Scientist: The target is RPAC2, a subunit of DNA-directed RNA polymerases I and III, from Neoptera.

Target sequence: MGRLAEIAGDAATGDKSRTFVFQDEGHTLGNVLRSVISQYPDVQFCGYTVPHPSEAKMHFRIQMKRGRAVDALRQGLEDVEKLCDHTTKTFTRAWESYKQSTSVE

Starting minibinder sequence: SHNSFLSKKERALMKFFAAVLAELANKFGIDISAKELLKIFSKLKITTKNVRRGKKKILKGIEKETGKKISVILELLYDVLVNLFEKTLKKSN

Colleague: Every structure and every change in binding discussed here is a computed prediction, with none of them measured.

Scientist: Taking the starting design as the baseline, does binding rise after F16→W in the binder?

Colleague: No, it is predicted to fall sharply. F16, on the binder's first helix, nestles among target F91, A94, W95 and Y98. With tryptophan there, the binder cannot be placed reliably. The likely reading is that this aromatic pocket fits a phenyl ring closely and has trouble accepting a larger, partly polar one. F16 stays.

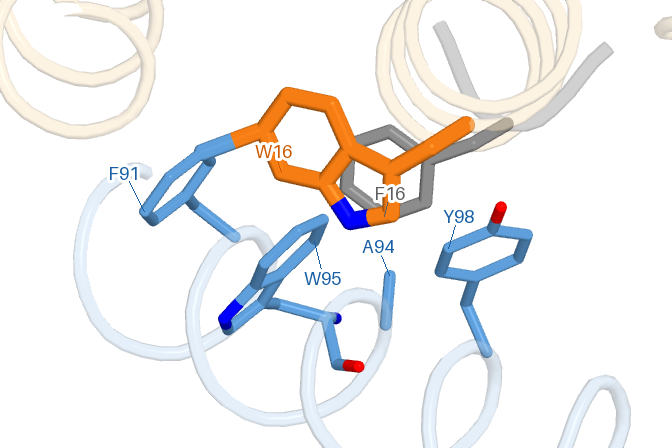
F16→W, with the old side chain in gray, the new one in orange, and target F91, A94, W95 and Y98 in blue. These views use one predicted model apiece and draw its polar contacts as dashes; the description keeps to bonds found in a majority of the models.

Scientist: Is V80→A, on the binder's fourth helix, a gain-of-affinity edit?

Colleague: No, it reduces predicted affinity. The valine rests against target C84 and T87, while the alanine variant has no dependable bound arrangement. Trimming valine to a single methyl group probably leaves a gap between the binder and target helices.

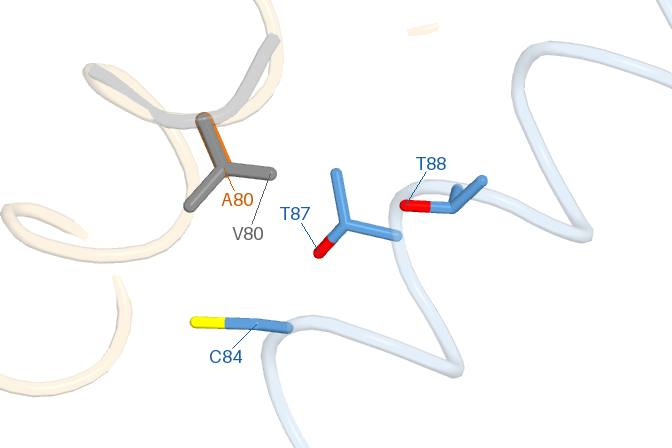
Binder V80→A, shown with target C84, T87 and T88.

Scientist: Does the L13→F variant bind the target more tightly than the baseline?

Colleague: No, modelled binding is weaker. L13, on helix 1, lies against target W95 and Y98. Another ring might seem a natural partner for them, but the variant's placement is uncertain. Leucine may follow the contour of those rings in a way that the bulkier, flat phenylalanine cannot.

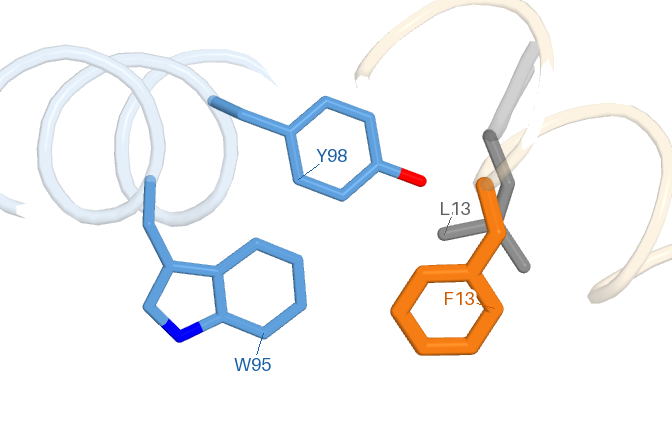
Binder L13→F beside target W95 and Y98.

Scientist: Tell me whether binding rises after L81→V.

Colleague: No, it stays about flat in the prediction. Leucine at this helix 4 position touches target F91, and so does valine. A smaller hydrophobic side chain seems sufficient, but it brings no advantage, so the baseline keeps L81.

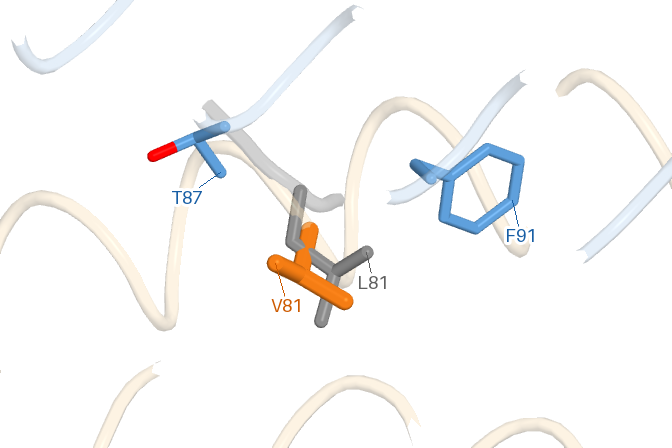
Binder L81→V near target T87 and F91.

Scientist: Does the next step, A12→K, gain affinity?

Colleague: Yes, predicted affinity improves, and K12 joins the baseline. Both alanine and lysine at this helix 1 position only graze target Y98, so the contacts don't explain the gain. A charged side chain may simply suit the rim of the interface, where it can remain in water.

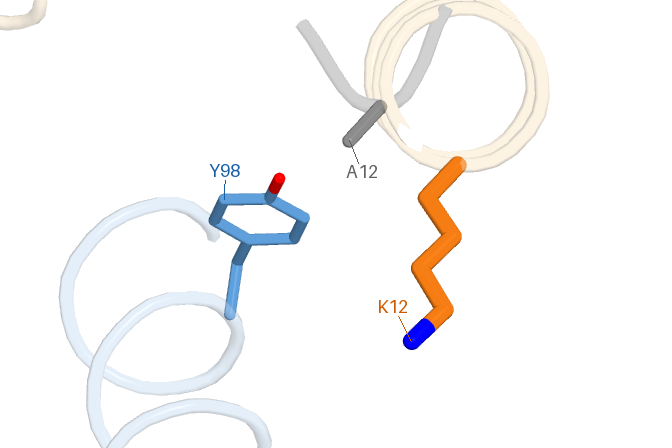
Binder A12→K alongside target Y98.

Scientist: With K12 in place, does the L24→F variant bind more tightly than the baseline?

Colleague: No, binding is predicted to be far weaker. L24, on helix 1, sits against target T87, and with phenylalanine no trustworthy complex emerges. I infer that the space over that threonine is too tight for a rigid ring, which could push the helices apart.

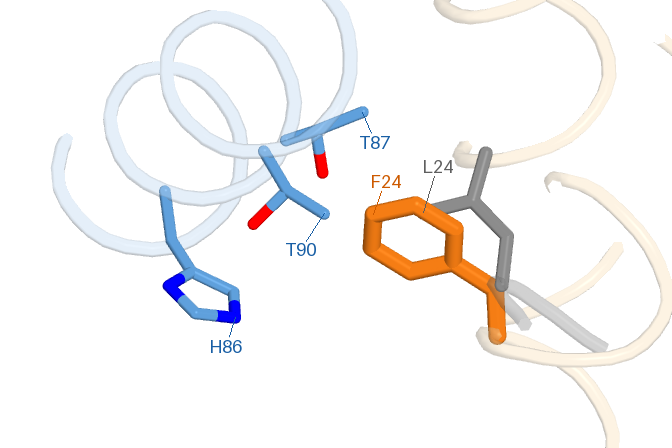
Binder L24→F with target H86, T87 and T90.

Scientist: Does binding go up after F16→E?

Colleague: No, computed binding drops steeply. Phenylalanine's fit among target F91, A94, W95 and Y98 gives way to a complex too uncertain to interpret. Glutamate lacks the broad nonpolar face of the ring, and burying its charge among those side chains would probably be costly.

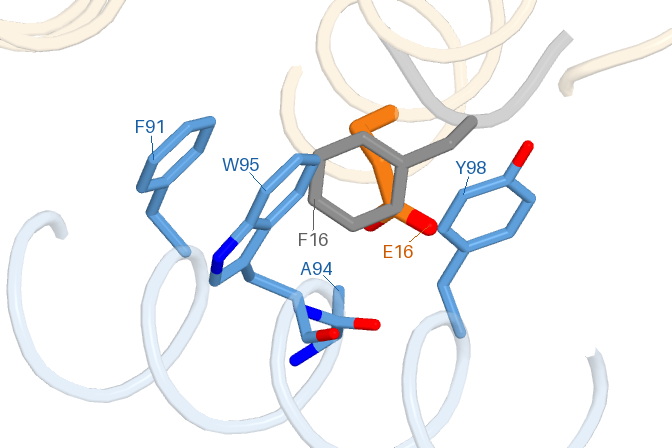
Binder F16→E, shown with target F91, A94, W95 and Y98.

Scientist: Is the binder edit T88→F a gain for affinity?

Colleague: No, it lowers the expected affinity. Threonine at this helix 4 position meets target F91 and W95, and phenylalanine keeps the same partners. Elsewhere, binder V20 gains contact with target F91, while binder F28 loses target L83. The extra bulk may shift the binder without reaching any new partner of its own.

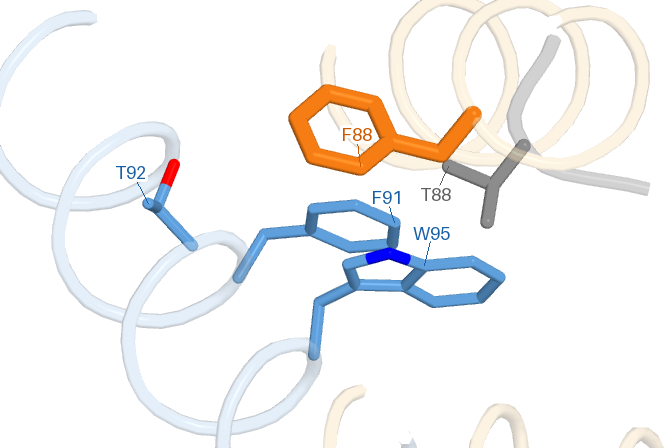
Binder T88→F near target F91, T92 and W95.

Scientist: Does the F85→V variant hold the target more tightly than the baseline?

Colleague: No, its predicted hold is weaker. Valine on helix 4 still reaches target F91, as phenylalanine does, but other contacts go: binder L13 with target Y98, binder E23 with target T90, and binder T88 with target F91. That suggests the large ring helps support the packing of both binder helices.

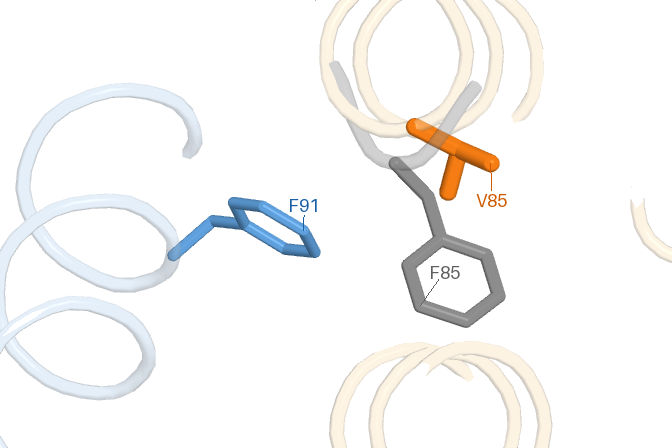
Binder F85→V beside target F91.

Scientist: Does binding rise after L84→A?

Colleague: No, it is predicted to stay about level, so L84 remains. This helix 4 leucine contacts target T88 and F91, and alanine keeps only F91. Meanwhile binder V20 picks up target F91, binder L76 picks up target C84, and binder F28 loses target L83. Binder K27 trades packing against target H86 for a hydrogen bond to it. These adjustments may offset the smaller side chain.

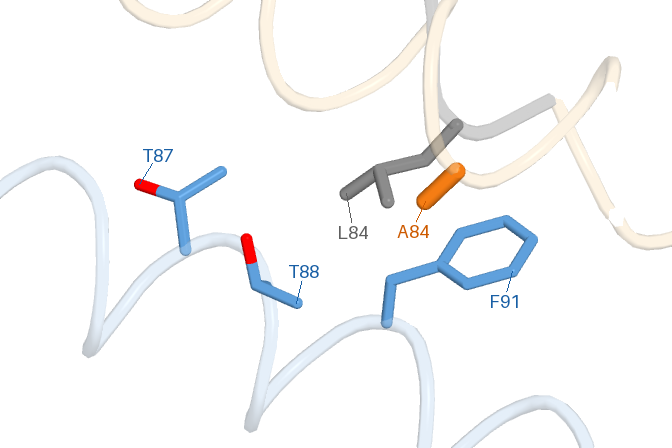
Binder L84→A with target T87, T88 and F91.

Scientist: Is V80→A a gain-of-affinity edit now that the baseline carries K12?

Colleague: No, modelled affinity again falls. In this baseline the binder's valine leans on target T87, and with alanine the docking once more becomes unreliable. The same result in both backgrounds supports the idea that valine's bulk is needed to bridge the helices.

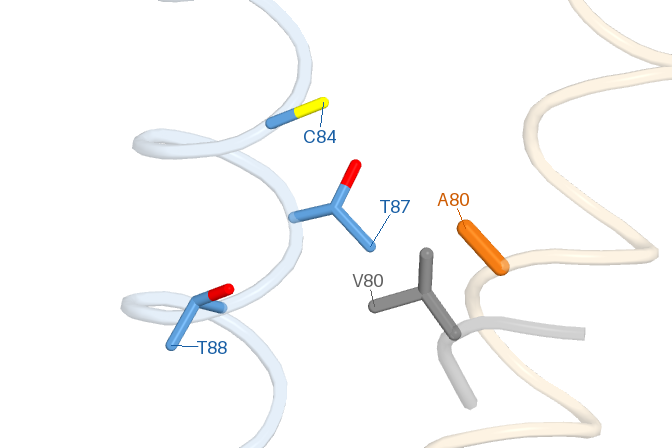
Binder V80→A near target C84, T87 and T88.

Scientist: Does the F16→H variant bind more tightly than the baseline?

Colleague: No, predicted binding is much weaker. Phenylalanine fills the pocket lined by target F91, A94, W95 and Y98, whereas the histidine variant has no clear position on the target. Histidine is aromatic, but smaller and more polar. Taken with tryptophan and glutamate, it suggests that the pocket selects for both the size and the nonpolar character of phenylalanine.

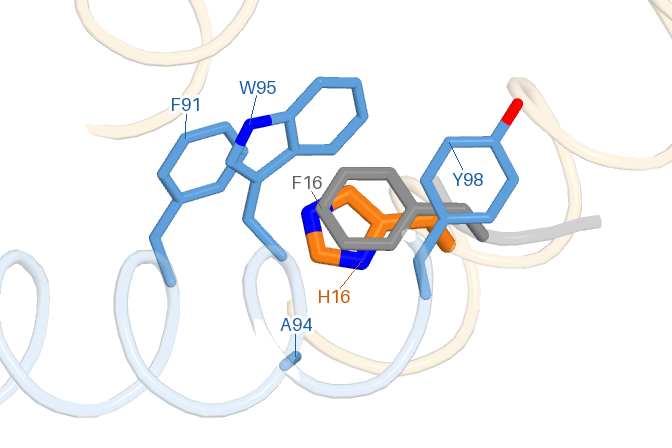
Binder F16→H, shown with target F91, A94, W95 and Y98.

Scientist: Tell me whether binding rises after K27→E.

Colleague: Yes, it is predicted to rise. Lysine on helix 1 lies against target H86, and glutamate keeps that contact while adding a hydrogen bond to the same histidine. A carboxylate can accept a hydrogen bond from the ring's NH and would also attract the ring if it is protonated, which plausibly makes it the better partner. The baseline now carries A12→K + K27→E.

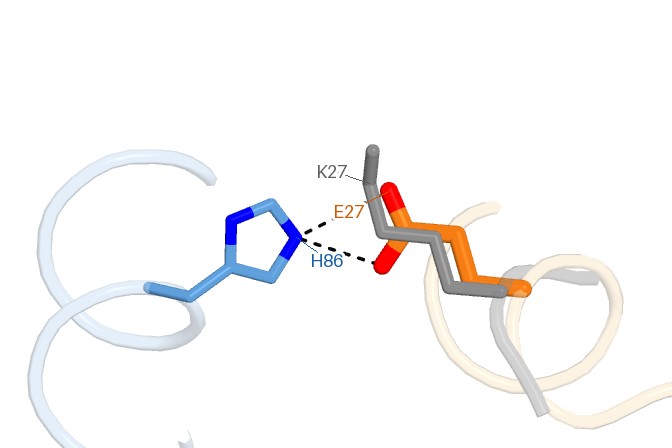
Binder K27→E beside target H86.

Scientist: Is L76→F a gain-of-affinity edit?

Colleague: Yes, computed affinity improves. Leucine on helix 4 touches only target V32, whereas phenylalanine spans target T28, V32, V80 and C84. Binder V72 also moves from target V32 to S35, and binder F28 loses target L83. The ring appears to fill a largely nonpolar hollow between helical stretches of the target that leucine leaves partly empty. F76 is carried forward with K12 and E27.

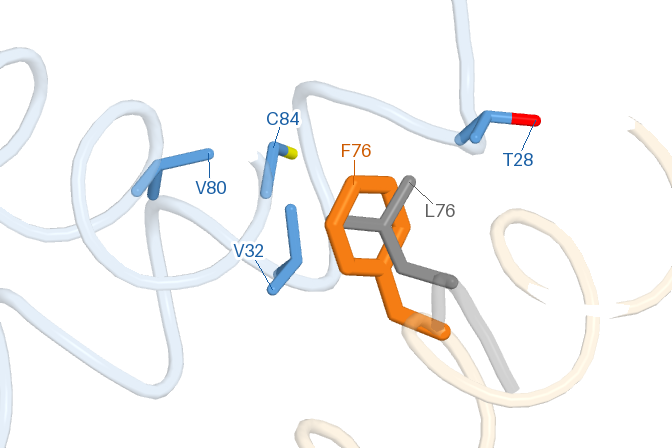
Binder L76→F with target T28, V32, V80 and C84.

Scientist: Does the V20→Q variant bind more tightly than that baseline?

Colleague: No, predicted binding is essentially unchanged, and V20 stays. Either side chain on helix 1 touches target F91, glutamine perhaps through its methylene groups. Binder E23 loses its packing against target T90, as does binder E27 against target H86, apparently at little net cost.

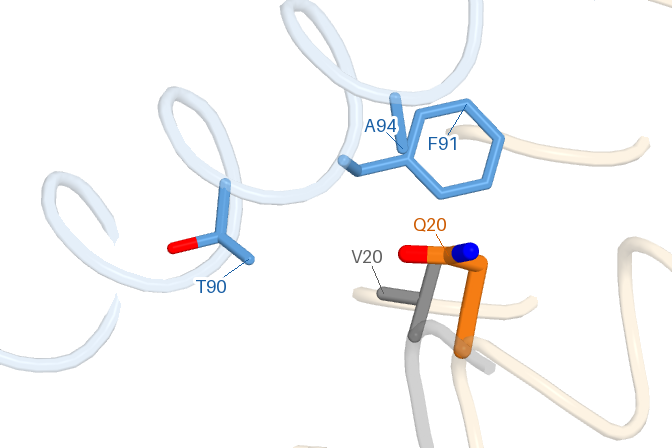
Binder V20→Q near target T90, F91 and A94.

Scientist: With E27 and F76 present, does binding rise after L84→A?

Colleague: No, modelled binding again stays about flat. Leucine now contacts target T87, T88 and F91. Alanine retains only F91, while binder V80 gains target C84. The leucine seems to contribute less than its contacts suggest, or its neighbors compensate. The baseline is unchanged.

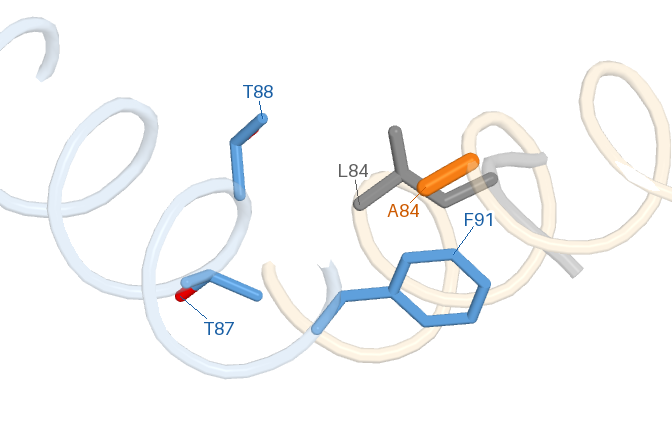
Binder L84→A alongside target T87, T88 and F91.

Scientist: Does the step L77→Q gain affinity?

Colleague: No, expected affinity is about the same. Leucine on helix 4 rests on target L83. Glutamine instead forms a hydrogen bond to target T87, and binder L24 gains contact with target T90. A polar group must give up water to make such a bond, so the exchange may simply break even. L77 is kept.

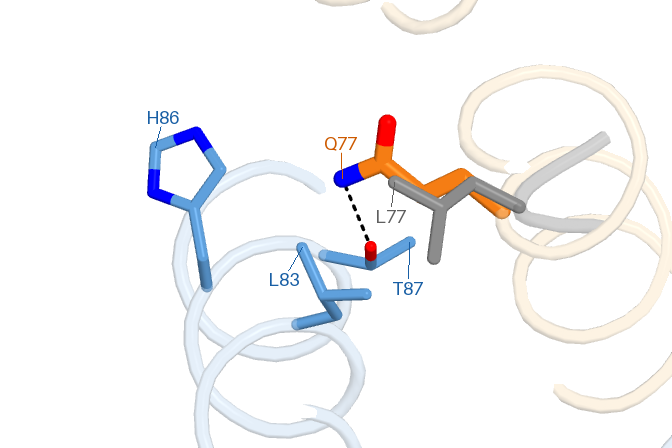
Binder L77→Q with target L83, H86 and T87.

Scientist: Does the L84→Y variant bind more tightly than the baseline?

Colleague: No, binding is predicted to be weaker. Tyrosine keeps leucine's contacts with target T88 and F91 but loses target T87. Since alanine is tolerated here, that loss alone is an unlikely cause. More probably, the large ring and its hydroxyl are hard to accommodate.

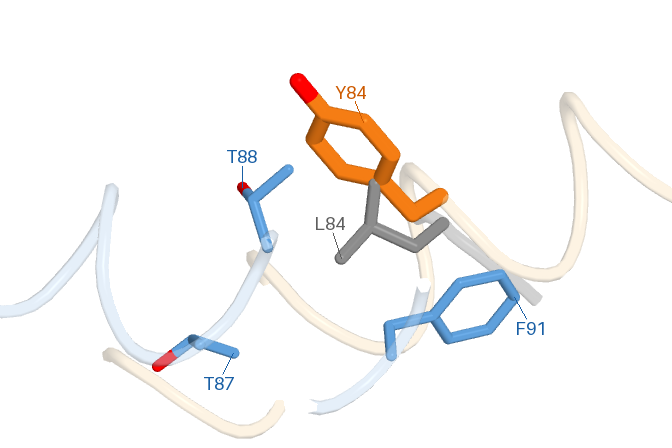
Binder L84→Y near target T87, T88 and F91.

Scientist: Which design comes out best overall?

Colleague: The one carrying A12→K + K27→E + L76→F. It is predicted to bind far better than the starting design, and its interface is modelled with confidence.

Its sequence is: SHNSFLSKKERKLMKFFAAVLAELANEFGIDISAKELLKIFSKLKITTKNVRRGKKKILKGIEKETGKKISVILEFLYDVLVNLFEKTLKKSN

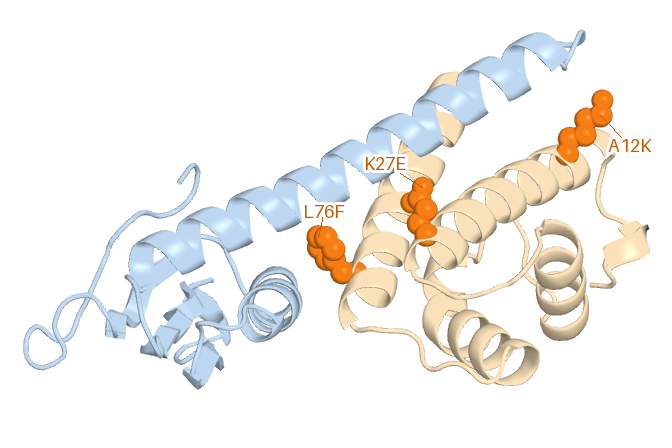
The whole final complex, with the target in pale blue, the binder in pale orange, and the side chains changed by A12→K + K27→E + L76→F as orange spheres.

Scientist: So what does this target want from a binder?

Colleague: The predictions favor a mostly hydrophobic face, formed by binder helices 1 and 4, laid along the target's helical surface from V80 to Y98. Around target F91, W95 and Y98, they favor phenylalanine at binder positions 16 and 85 and leucine at 13. Over target T87, they favor the aliphatic side chains of binder L24 and V80. Glutamate at binder position 27 suits target H86, and phenylalanine at 76 suits the hollow by target T28, V32, V80 and C84. Lysine is preferred to alanine at binder position 12, for no clear structural reason.

Other binder positions look more forgiving: glutamine at 20 or 77, valine at 81 and alanine at 84 each leave predicted binding about the same. The predictions argue against replacing F16 with a larger, polar or charged residue, against shrinking the binder's V80 or F85, and against the added rings tried at binder positions 13, 24, 84 and 88. Extra hydrophobic bulk seems to help only where the target has room to receive it.